Client: My target is carboxymethylenebutenolidase, a bacterial enzyme.

Its sequence, possibly a single domain: MSQTPTAQNISIPTDGGAFDAYLARPANGPAPGVIVIQEIFGVNPNIRSVADWLAGEGYCALALDLFWRLEPNVSITDPGDAELQKAFGLMTAFDQDTGVQDIQTAINYLRADDMCTGKVGTLGFCLGGRMAYLGATRTDADANIGYYGVGIQDMLDEATNISAPLILHIAGQDEFVPPEAQAALHAGLDDQPHVSLFDYPAQDHGFTRPGGMHYDAEATDTAHTRSLATLAQALR

My starting minibinder: KKKVTKEELEELMEKLDDMIDDIDDDDSWIKYMFRYLYRLIKKIFDSADDDDDEEYQYIYELMEFMKEILEKLLEREEKRKRKR

This is the structural model for those sequences.
Amino acid sequence: MSQTPTAQNISIPTDGGAFDAYLARPANGPAPGVIVIQEIFGVNPNIRSVADWLAGEGYCALALDLFWRLEPNVSITDPGDAELQKAFGLMTAFDQDTGVQDIQTAINYLRADDMCTGKVGTLGFCLGGRMAYLGATRTDADANIGYYGVGIQDMLDEATNISAPLILHIAGQDEFVPPEAQAALHAGLDDQPHVSLFDYPAQDHGFTRPGGMHYDAEATDTAHTRSLATLAQALR
Amino acid sequence: KKKVTKEELEELMEKLDDMIDDIDDDDSWIKYMFRYLYRLIKKIFDSADDDDDEEYQYIYELMEFMKEILEKLLEREEKRKRKR
């Protein structure tokens, strides 16, 4: 009965059915909301721990099942070769347009929740970092935060739609975001109002994933501190 | 059950490489991720003992799985182009 964050799995209705989500709430409310957006491994233990971390920081954190239309409740940790290929298969079959609609549905859910203040941001990693950029360009999210988002350089024409704060954490040694893509991000976004890019020259993809091959605790602390500062300014 | 030969694996690797090149340039991030997967499988193949039939079968199964994924991706891209 302590004043600790709580977490539960919920189901959210949407066009074509319903998707599951992991909802972590702070000990005290009402609180602003954050939509946590998965990588290609589903709402796995790492993504759930991100939601728990945000709840400990005073946010209603909701991690939606982004892959639900393909295969619900994917949760991959420490993939073997075949599981990695399955994740790639899910990634390639994923429809980002309906994914953005599902993210907007999740935002609407939190805005309507009496224990949420009505301010809602997004925060995502890899595929979810790409989707957080689309959160900034296509949804009414109040702030958007992307970590090592993939393929954002292919969608820079949407940057004129950004009206809420967007920060992107860019891993300088990222195999999936090569130097030319990083240069394109800076060329297209450095002068955009509301957008801030943070470079981590020594870091590789997934550097914030505890237990991951590329985890760096100090860089993670820096990136998370910048993210929390943005969320506090925009959502509180 | 038929033994998988080194030559068959080499031909399949070349086919996978060609399929990755065929991914739409507008999906460049998907290309980068499949190039990473290709390099991972190639490292496994290059380090494999020519006489290890079980390892060759494992590598073949990885390559066939990747080929299945790429076939579905390229088919979806072709359908997308026909609509627009």

Where does it sit?

Consultant: Its second and third helices lie against the target helix spanning Asp81 to Thr92. The second also reaches target Val150, Asp154 and a loop bearing Glu175, Phe176 and Pro178. All structures and binding effects here are computed rather than measured, and may be mistaken.

Client: Take that design as the template, the best so far. If arginine 76 to alanine goes in, is the complex more or less stable?

Consultant: About equally stable, by prediction. Arg76, on the third helix, hydrogen-bonds to the backbone of target Thr92. Alanine gives that up, and binder Ile30 leaves target Met91, apparently at little cost. The template stays.

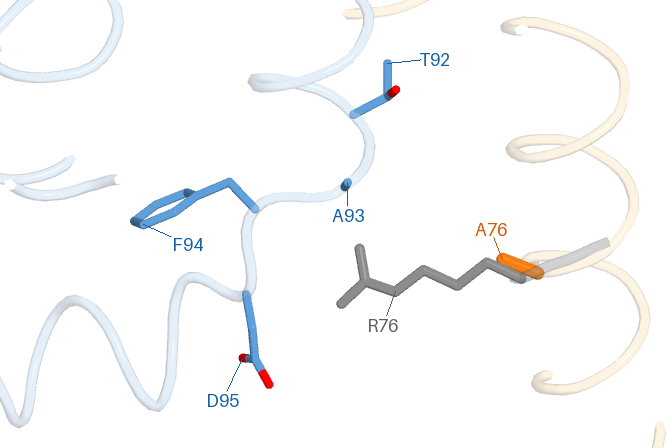
Arginine 76 to alanine, with the old side chain gray, the new one orange, and target Thr92, Ala93, Phe94 and Asp95 blue. Only one of the repeated predictions is pictured each time, with dashes for its possible hydrogen bonds; some don't hold up in repeat predictions, and the text doesn't count them.

Client: Does isoleucine 30 to alanine, with isoleucine 69 to leucine, make the association less stable?

Consultant: Yes, predicted stability falls. Binder Ala30 no longer reaches target Met91, and Leu69 keeps target Gly89 but loses Gln85. Binder Phe34 and Leu73 also leave target Phe88 and Thr92, respectively. Either mutation could be responsible.

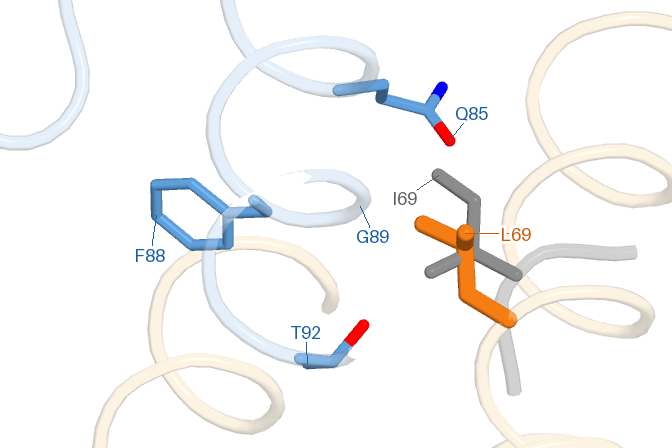
Isoleucine 69 to leucine, beside target Gln85, Phe88, Gly89 and Thr92.

Client: Would phenylalanine 34 to histidine, plus leucine 62 to isoleucine, make binding worse or better?

Consultant: Worse, as modelled. Binder position 34 trades packing against target Phe88 and Thr92 for a hydrogen bond to Thr92. Position 62 keeps its backbone hydrogen bond with target Gln85 but leaves Asp81. The new bond may not repay the lost packing.

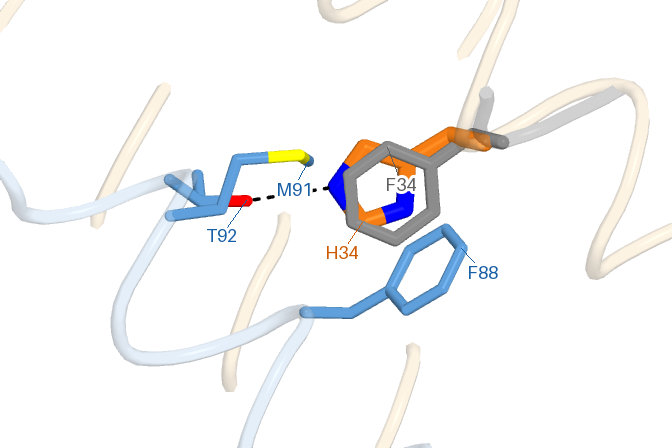
Phenylalanine 34 to histidine, with target Phe88, Met91 and Thr92.

Client: With arginine 76 to methionine, is the complex more or less stable?

Consultant: Its computed stability is about the same. Methionine cannot donate the hydrogen bond and only grazes target Thr92, again suggesting that this bond is dispensable.

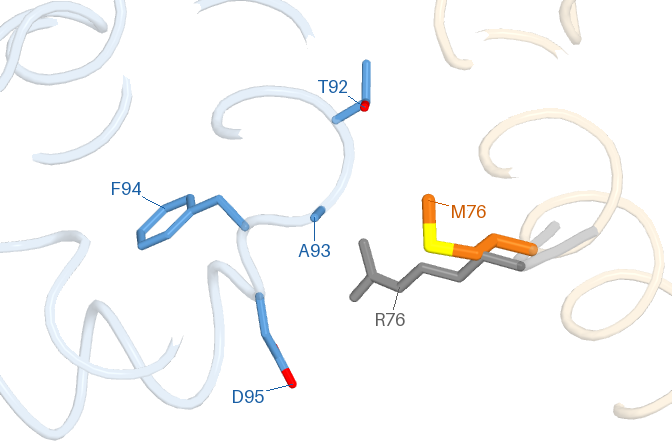
Arginine 76 to methionine, near target Thr92 and Ala93.

Client: Does tyrosine 32 to phenylalanine weaken the association?

Consultant: No, it is predicted to hold about level. Without its hydroxyl, this second-helix ring still rests on target Pro178, though it loses Phe176. The hydroxyl seems to add little.

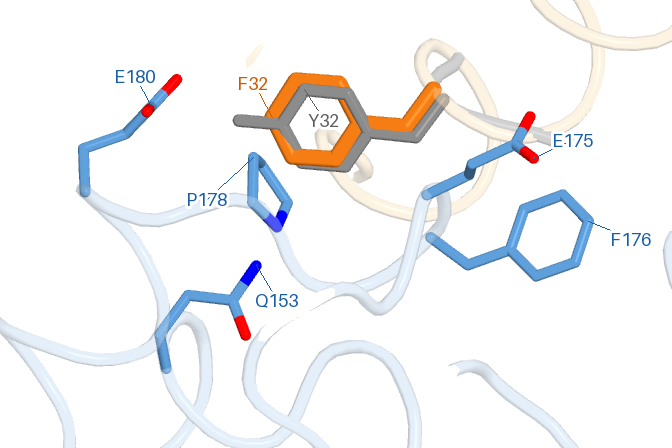
Tyrosine 32 to phenylalanine, by target Glu175, Phe176 and Pro178.

Client: Hypothetically, would isoleucine 30 to threonine make a worse binder or a better one?

Consultant: Far worse, the prediction says. The smaller, polar threonine leaves target Met91 and merely brushes Thr92. Binder Phe34 again loses target Phe88, binder Leu73 loses target Thr92, and binder Asp27 approaches the like charge of target Asp154. The Met91 contact also disappears in harmless mutants, so I infer that Ile30 matters more for holding its neighbours in place.

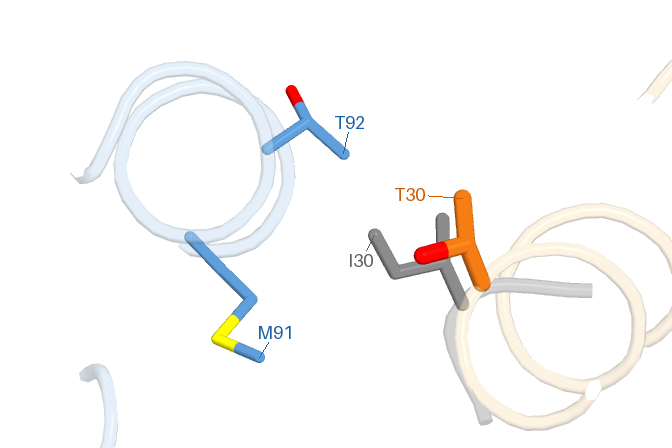
Isoleucine 30 to threonine, with target Met91 and Thr92.

Client: If tyrosine 36 to lysine and isoleucine 69 to leucine go in together, does stability rise or fall?

Consultant: Neither, in the model. Binder Lys36 keeps target Phe176 but loses Glu175, whose salt bridge with binder Arg39 also breaks. Possibly in compensation, binder Leu69 exchanges target Gln85 for Phe88, and binder Trp29 and Tyr32 gain hydrogen bonds involving backbone atoms with target Asp154 and Glu175, respectively.

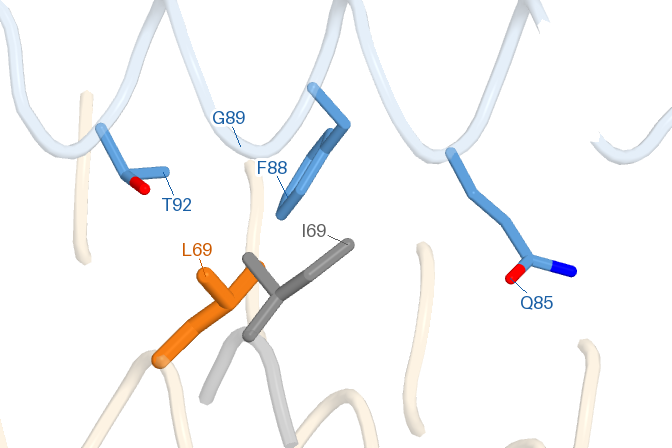
Isoleucine 69 to leucine, facing target Gln85, Phe88 and Gly89.

Client: Does aspartate 27 to asparagine destabilize the association?

Consultant: No, expected stability is much the same. This binder loop position makes no lasting target contact with or without its charge.

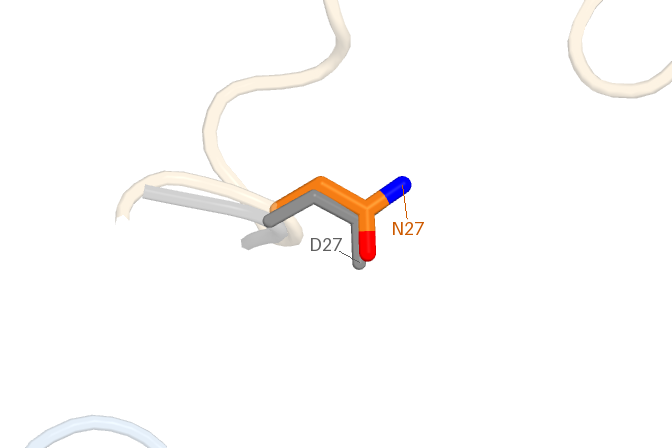
Aspartate 27 to asparagine, with no target residue near enough to draw.

Client: Would leucine 37 to phenylalanine hurt binding or help it?

Consultant: It is predicted to hurt. Both side chains lie against target Leu84, Gln85 and Phe88, but with the ring present, binder Met66 and Ile69 lose their contacts with Gln85. Extra bulk on the second helix may displace the third.

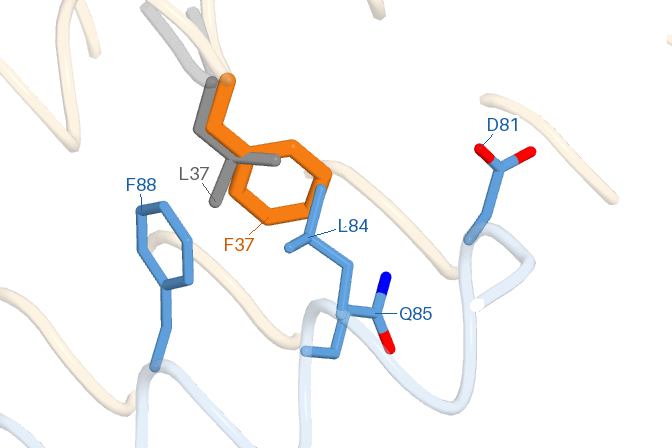
Leucine 37 to phenylalanine, against target Leu84, Gln85 and Phe88.

Client: With phenylalanine 34 to arginine and methionine 66 to phenylalanine, is the complex more or less stable?

Consultant: Much less stable, as computed. Binder Arg34 loses the ring's packing against target Phe88 and Thr92, while position 66 keeps its backbone hydrogen bond with target Gln85. Binder Asp27 gains a salt bridge to target Arg130 but nears the negative Asp154. A charge probably suits the greasy patch at Phe88 poorly, though this mutant cannot separate the two mutations.

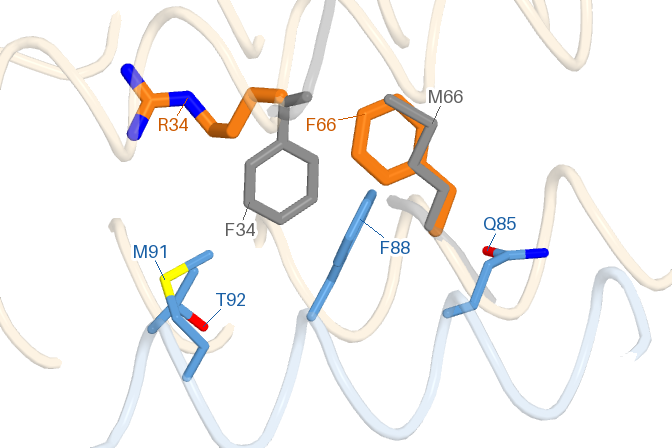
Phenylalanine 34 to arginine and methionine 66 to phenylalanine, with target Gln85, Phe88, Met91 and Thr92.

Client: Does leucine 40 to alanine, with tyrosine 58 to glutamine, make the association less stable?

Consultant: Yes, by prediction. Binder Tyr58 both hydrogen-bonds to target Asp81 and leans against it, and glutamine does neither. Ala40 gives up a faint touch on target Leu84. Together they appear to loosen this end of the interface.

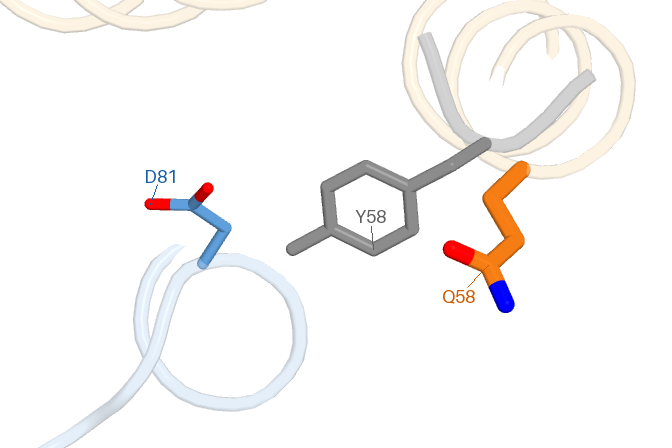
Tyrosine 58 to glutamine, near target Asp81.

Client: Would leucine 37 to valine leave the binder worse or better?

Consultant: Worse, in predicted binding. The shorter valine keeps target Phe88 but misses Leu84 and Gln85, and binder Leu62, Met66 and Ile69 all lose Gln85 too. Since phenylalanine also fares poorly, this spot seems to fit leucine's size and shape.

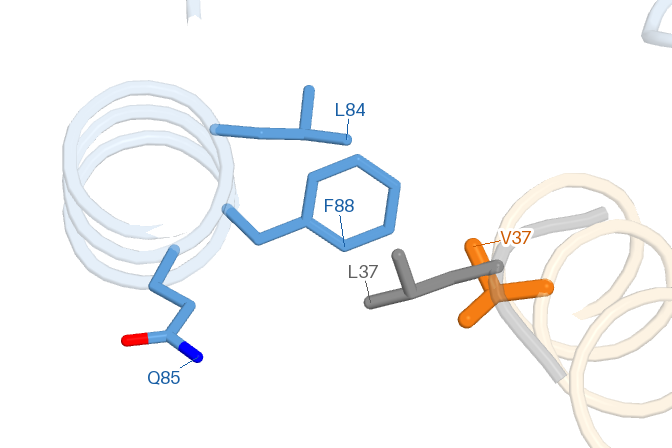
Leucine 37 to valine, beside target Leu84, Gln85 and Phe88.

Client: If leucine 40 to tyrosine and arginine 76 to tyrosine go in, is the complex more or less stable?

Consultant: About equally stable, as modelled. Binder Tyr40 packs against target Asp81 and Leu84 and hydrogen-bonds to Asp81, while Tyr76 lets go of target Thr92. Binder Arg39 loses target Glu175 and binder Tyr32 loses target Phe176, so gains and losses may cancel. The starting design remains the template.

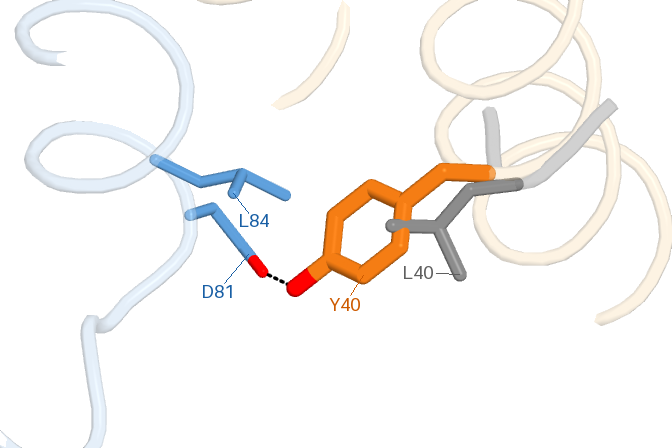
Leucine 40 to tyrosine, with target Asp81 and Leu84.

Client: Does leucine 40 to arginine make the association less stable?

Consultant: No, it is predicted to become more stable. Where leucine only skims target Leu84, arginine packs against it and forms a salt bridge with Asp81. A long hydrocarbon stem with a positive tip plausibly suits a greasy residue beside an acid. Binder Met66 loses its backbone hydrogen bond with target Gln85, yet this mutant becomes the template.

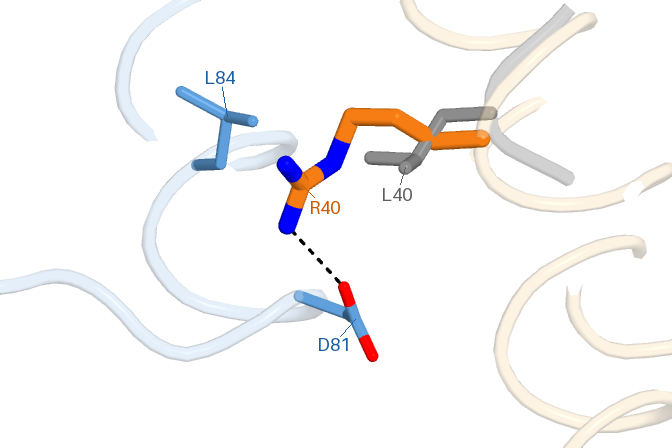
Leucine 40 to arginine, with target Asp81 and Leu84.

Client: On that template, would methionine 33 to phenylalanine, plus phenylalanine 65 to lysine, make binding worse or better?

Consultant: Better, by computation. Binder Phe33 keeps methionine's contacts with target Phe88, Met91 and Phe176 and adds Cys126 and Val150. Binder Lys65 retains target Gln85 but loses Ala82 and Lys86, and binder Leu37 leaves target Leu84. Fuller occupation of a hydrophobic pocket is a plausible reason, but neither mutation appears alone. Both join Arg40 in the template.

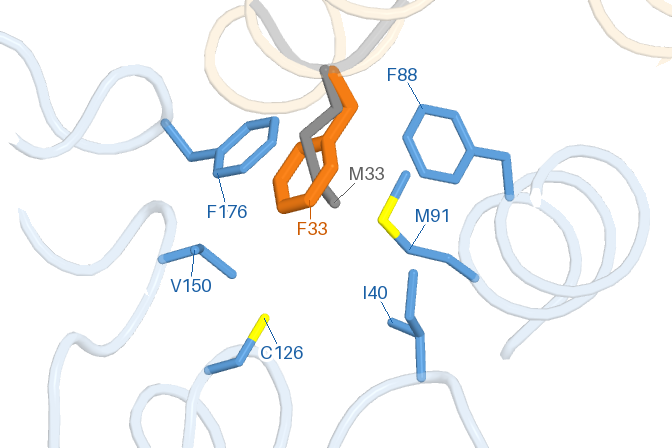
Methionine 33 to phenylalanine, among target Phe88, Met91, Cys126, Val150 and Phe176.

Client: With tyrosine 32 to methionine and leucine 62 to lysine, does the complex gain or lose stability?

Consultant: It is expected to lose stability, so the template stands. Binder Met32 still meets target Phe176 and Pro178, and Lys62 keeps leucine's contacts with target Asp81 and Gln85, adding packing against the latter. The contacts do not explain the decline.

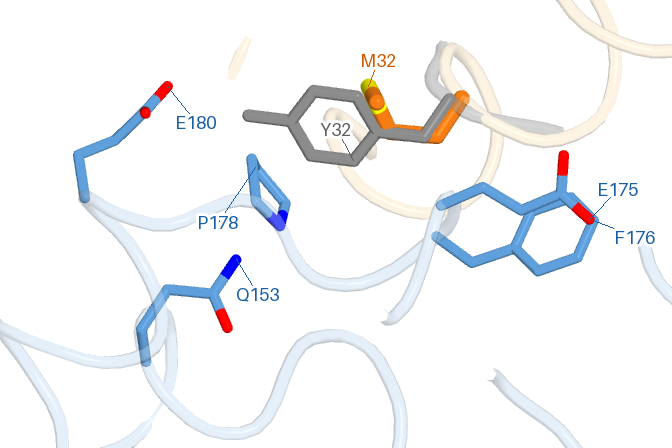
Tyrosine 32 to methionine, by target Phe176 and Pro178.

Client: Does isoleucine 23 to valine, with phenylalanine 34 to leucine, weaken the association?

Consultant: No, predicted stability is about the same. Binder loop position 23 has no stable target contact either way. In this template Phe34 touches only target Thr92, which leucine loses. Binder Ile69 picks up Thr92 and binder Tyr36 gains target Phe88, perhaps making up the difference.

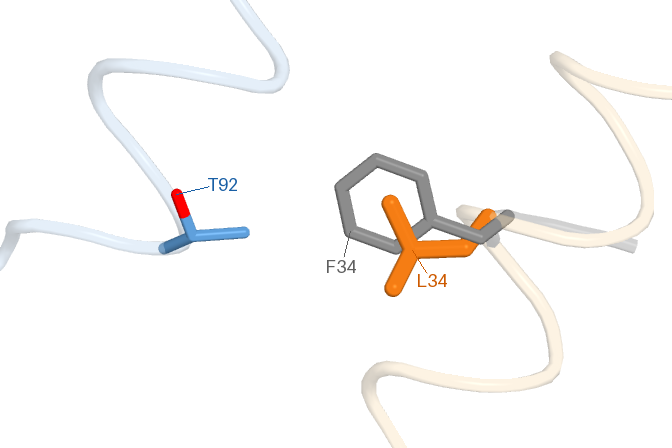
Phenylalanine 34 to leucine, near target Thr92.

Client: Would aspartate 25 to proline make binding worse or better?

Consultant: Neither, as modelled. This binder loop position makes no persistent target contact before or after, and the template stays.

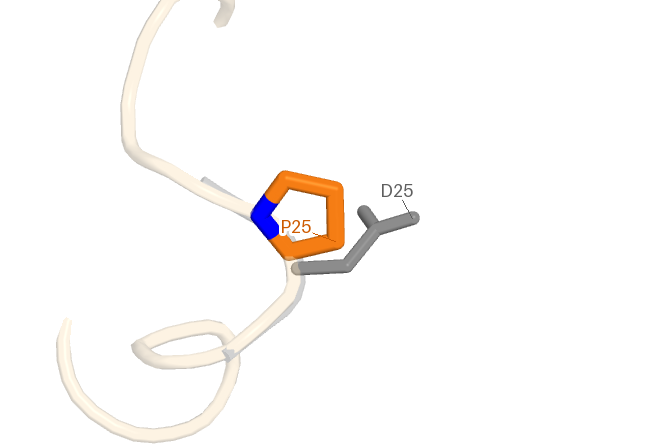
Aspartate 25 to proline, with no target residue close enough to show.

Client: Which design comes out best overall?

Consultant: The one carrying leucine 40 to arginine, methionine 33 to phenylalanine and phenylalanine 65 to lysine. It is predicted to bind far better than the start, and its interface is modelled with confidence.

Its sequence: KKKVTKEELEELMEKLDDMIDDIDDDDSWIKYFFRYLYRRIKKIFDSADDDDDEEYQYIYELMEKMKEILEKLLEREEKRKRKR

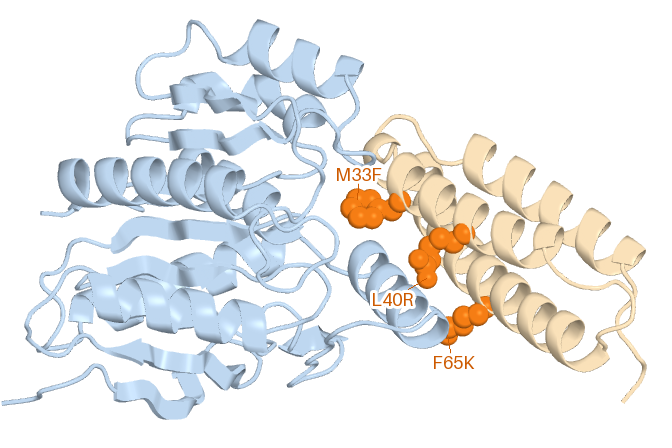
The whole final complex, with the target pale blue, the binder pale orange and the side chains that differ from the start as orange spheres.

Client: So what does this target want from a binder?

Consultant: The predictions favor a hydrophobic centre on the binder's second helix. Trp29 lies against target Met91, Arg130, Val150 and Gly151. Phenylalanine at 33, favored in combination with Lys65, reaches between target Phe88, Cys126 and Phe176. Leucine suits position 37, against target Gln85 and Phe88, and either tyrosine or phenylalanine serves at 32, over target Pro178.

Around that centre they favor polar partners, most clearly arginine at 40 for target Asp81, which binder Tyr58 also holds. Binder Arg39 pairs with target Glu175 and binder Ser28 with target Asp154, though no mutant isolates their worth. Position 76 and loop positions 23, 25 and 27 tolerate the mutations tried.

They argue against threonine in place of Ile30, and against valine or phenylalanine at 37. Paired mutants also suggest, less firmly, keeping Tyr58 and Leu62 and avoiding alanine at 30 or a polar or charged side chain at 34.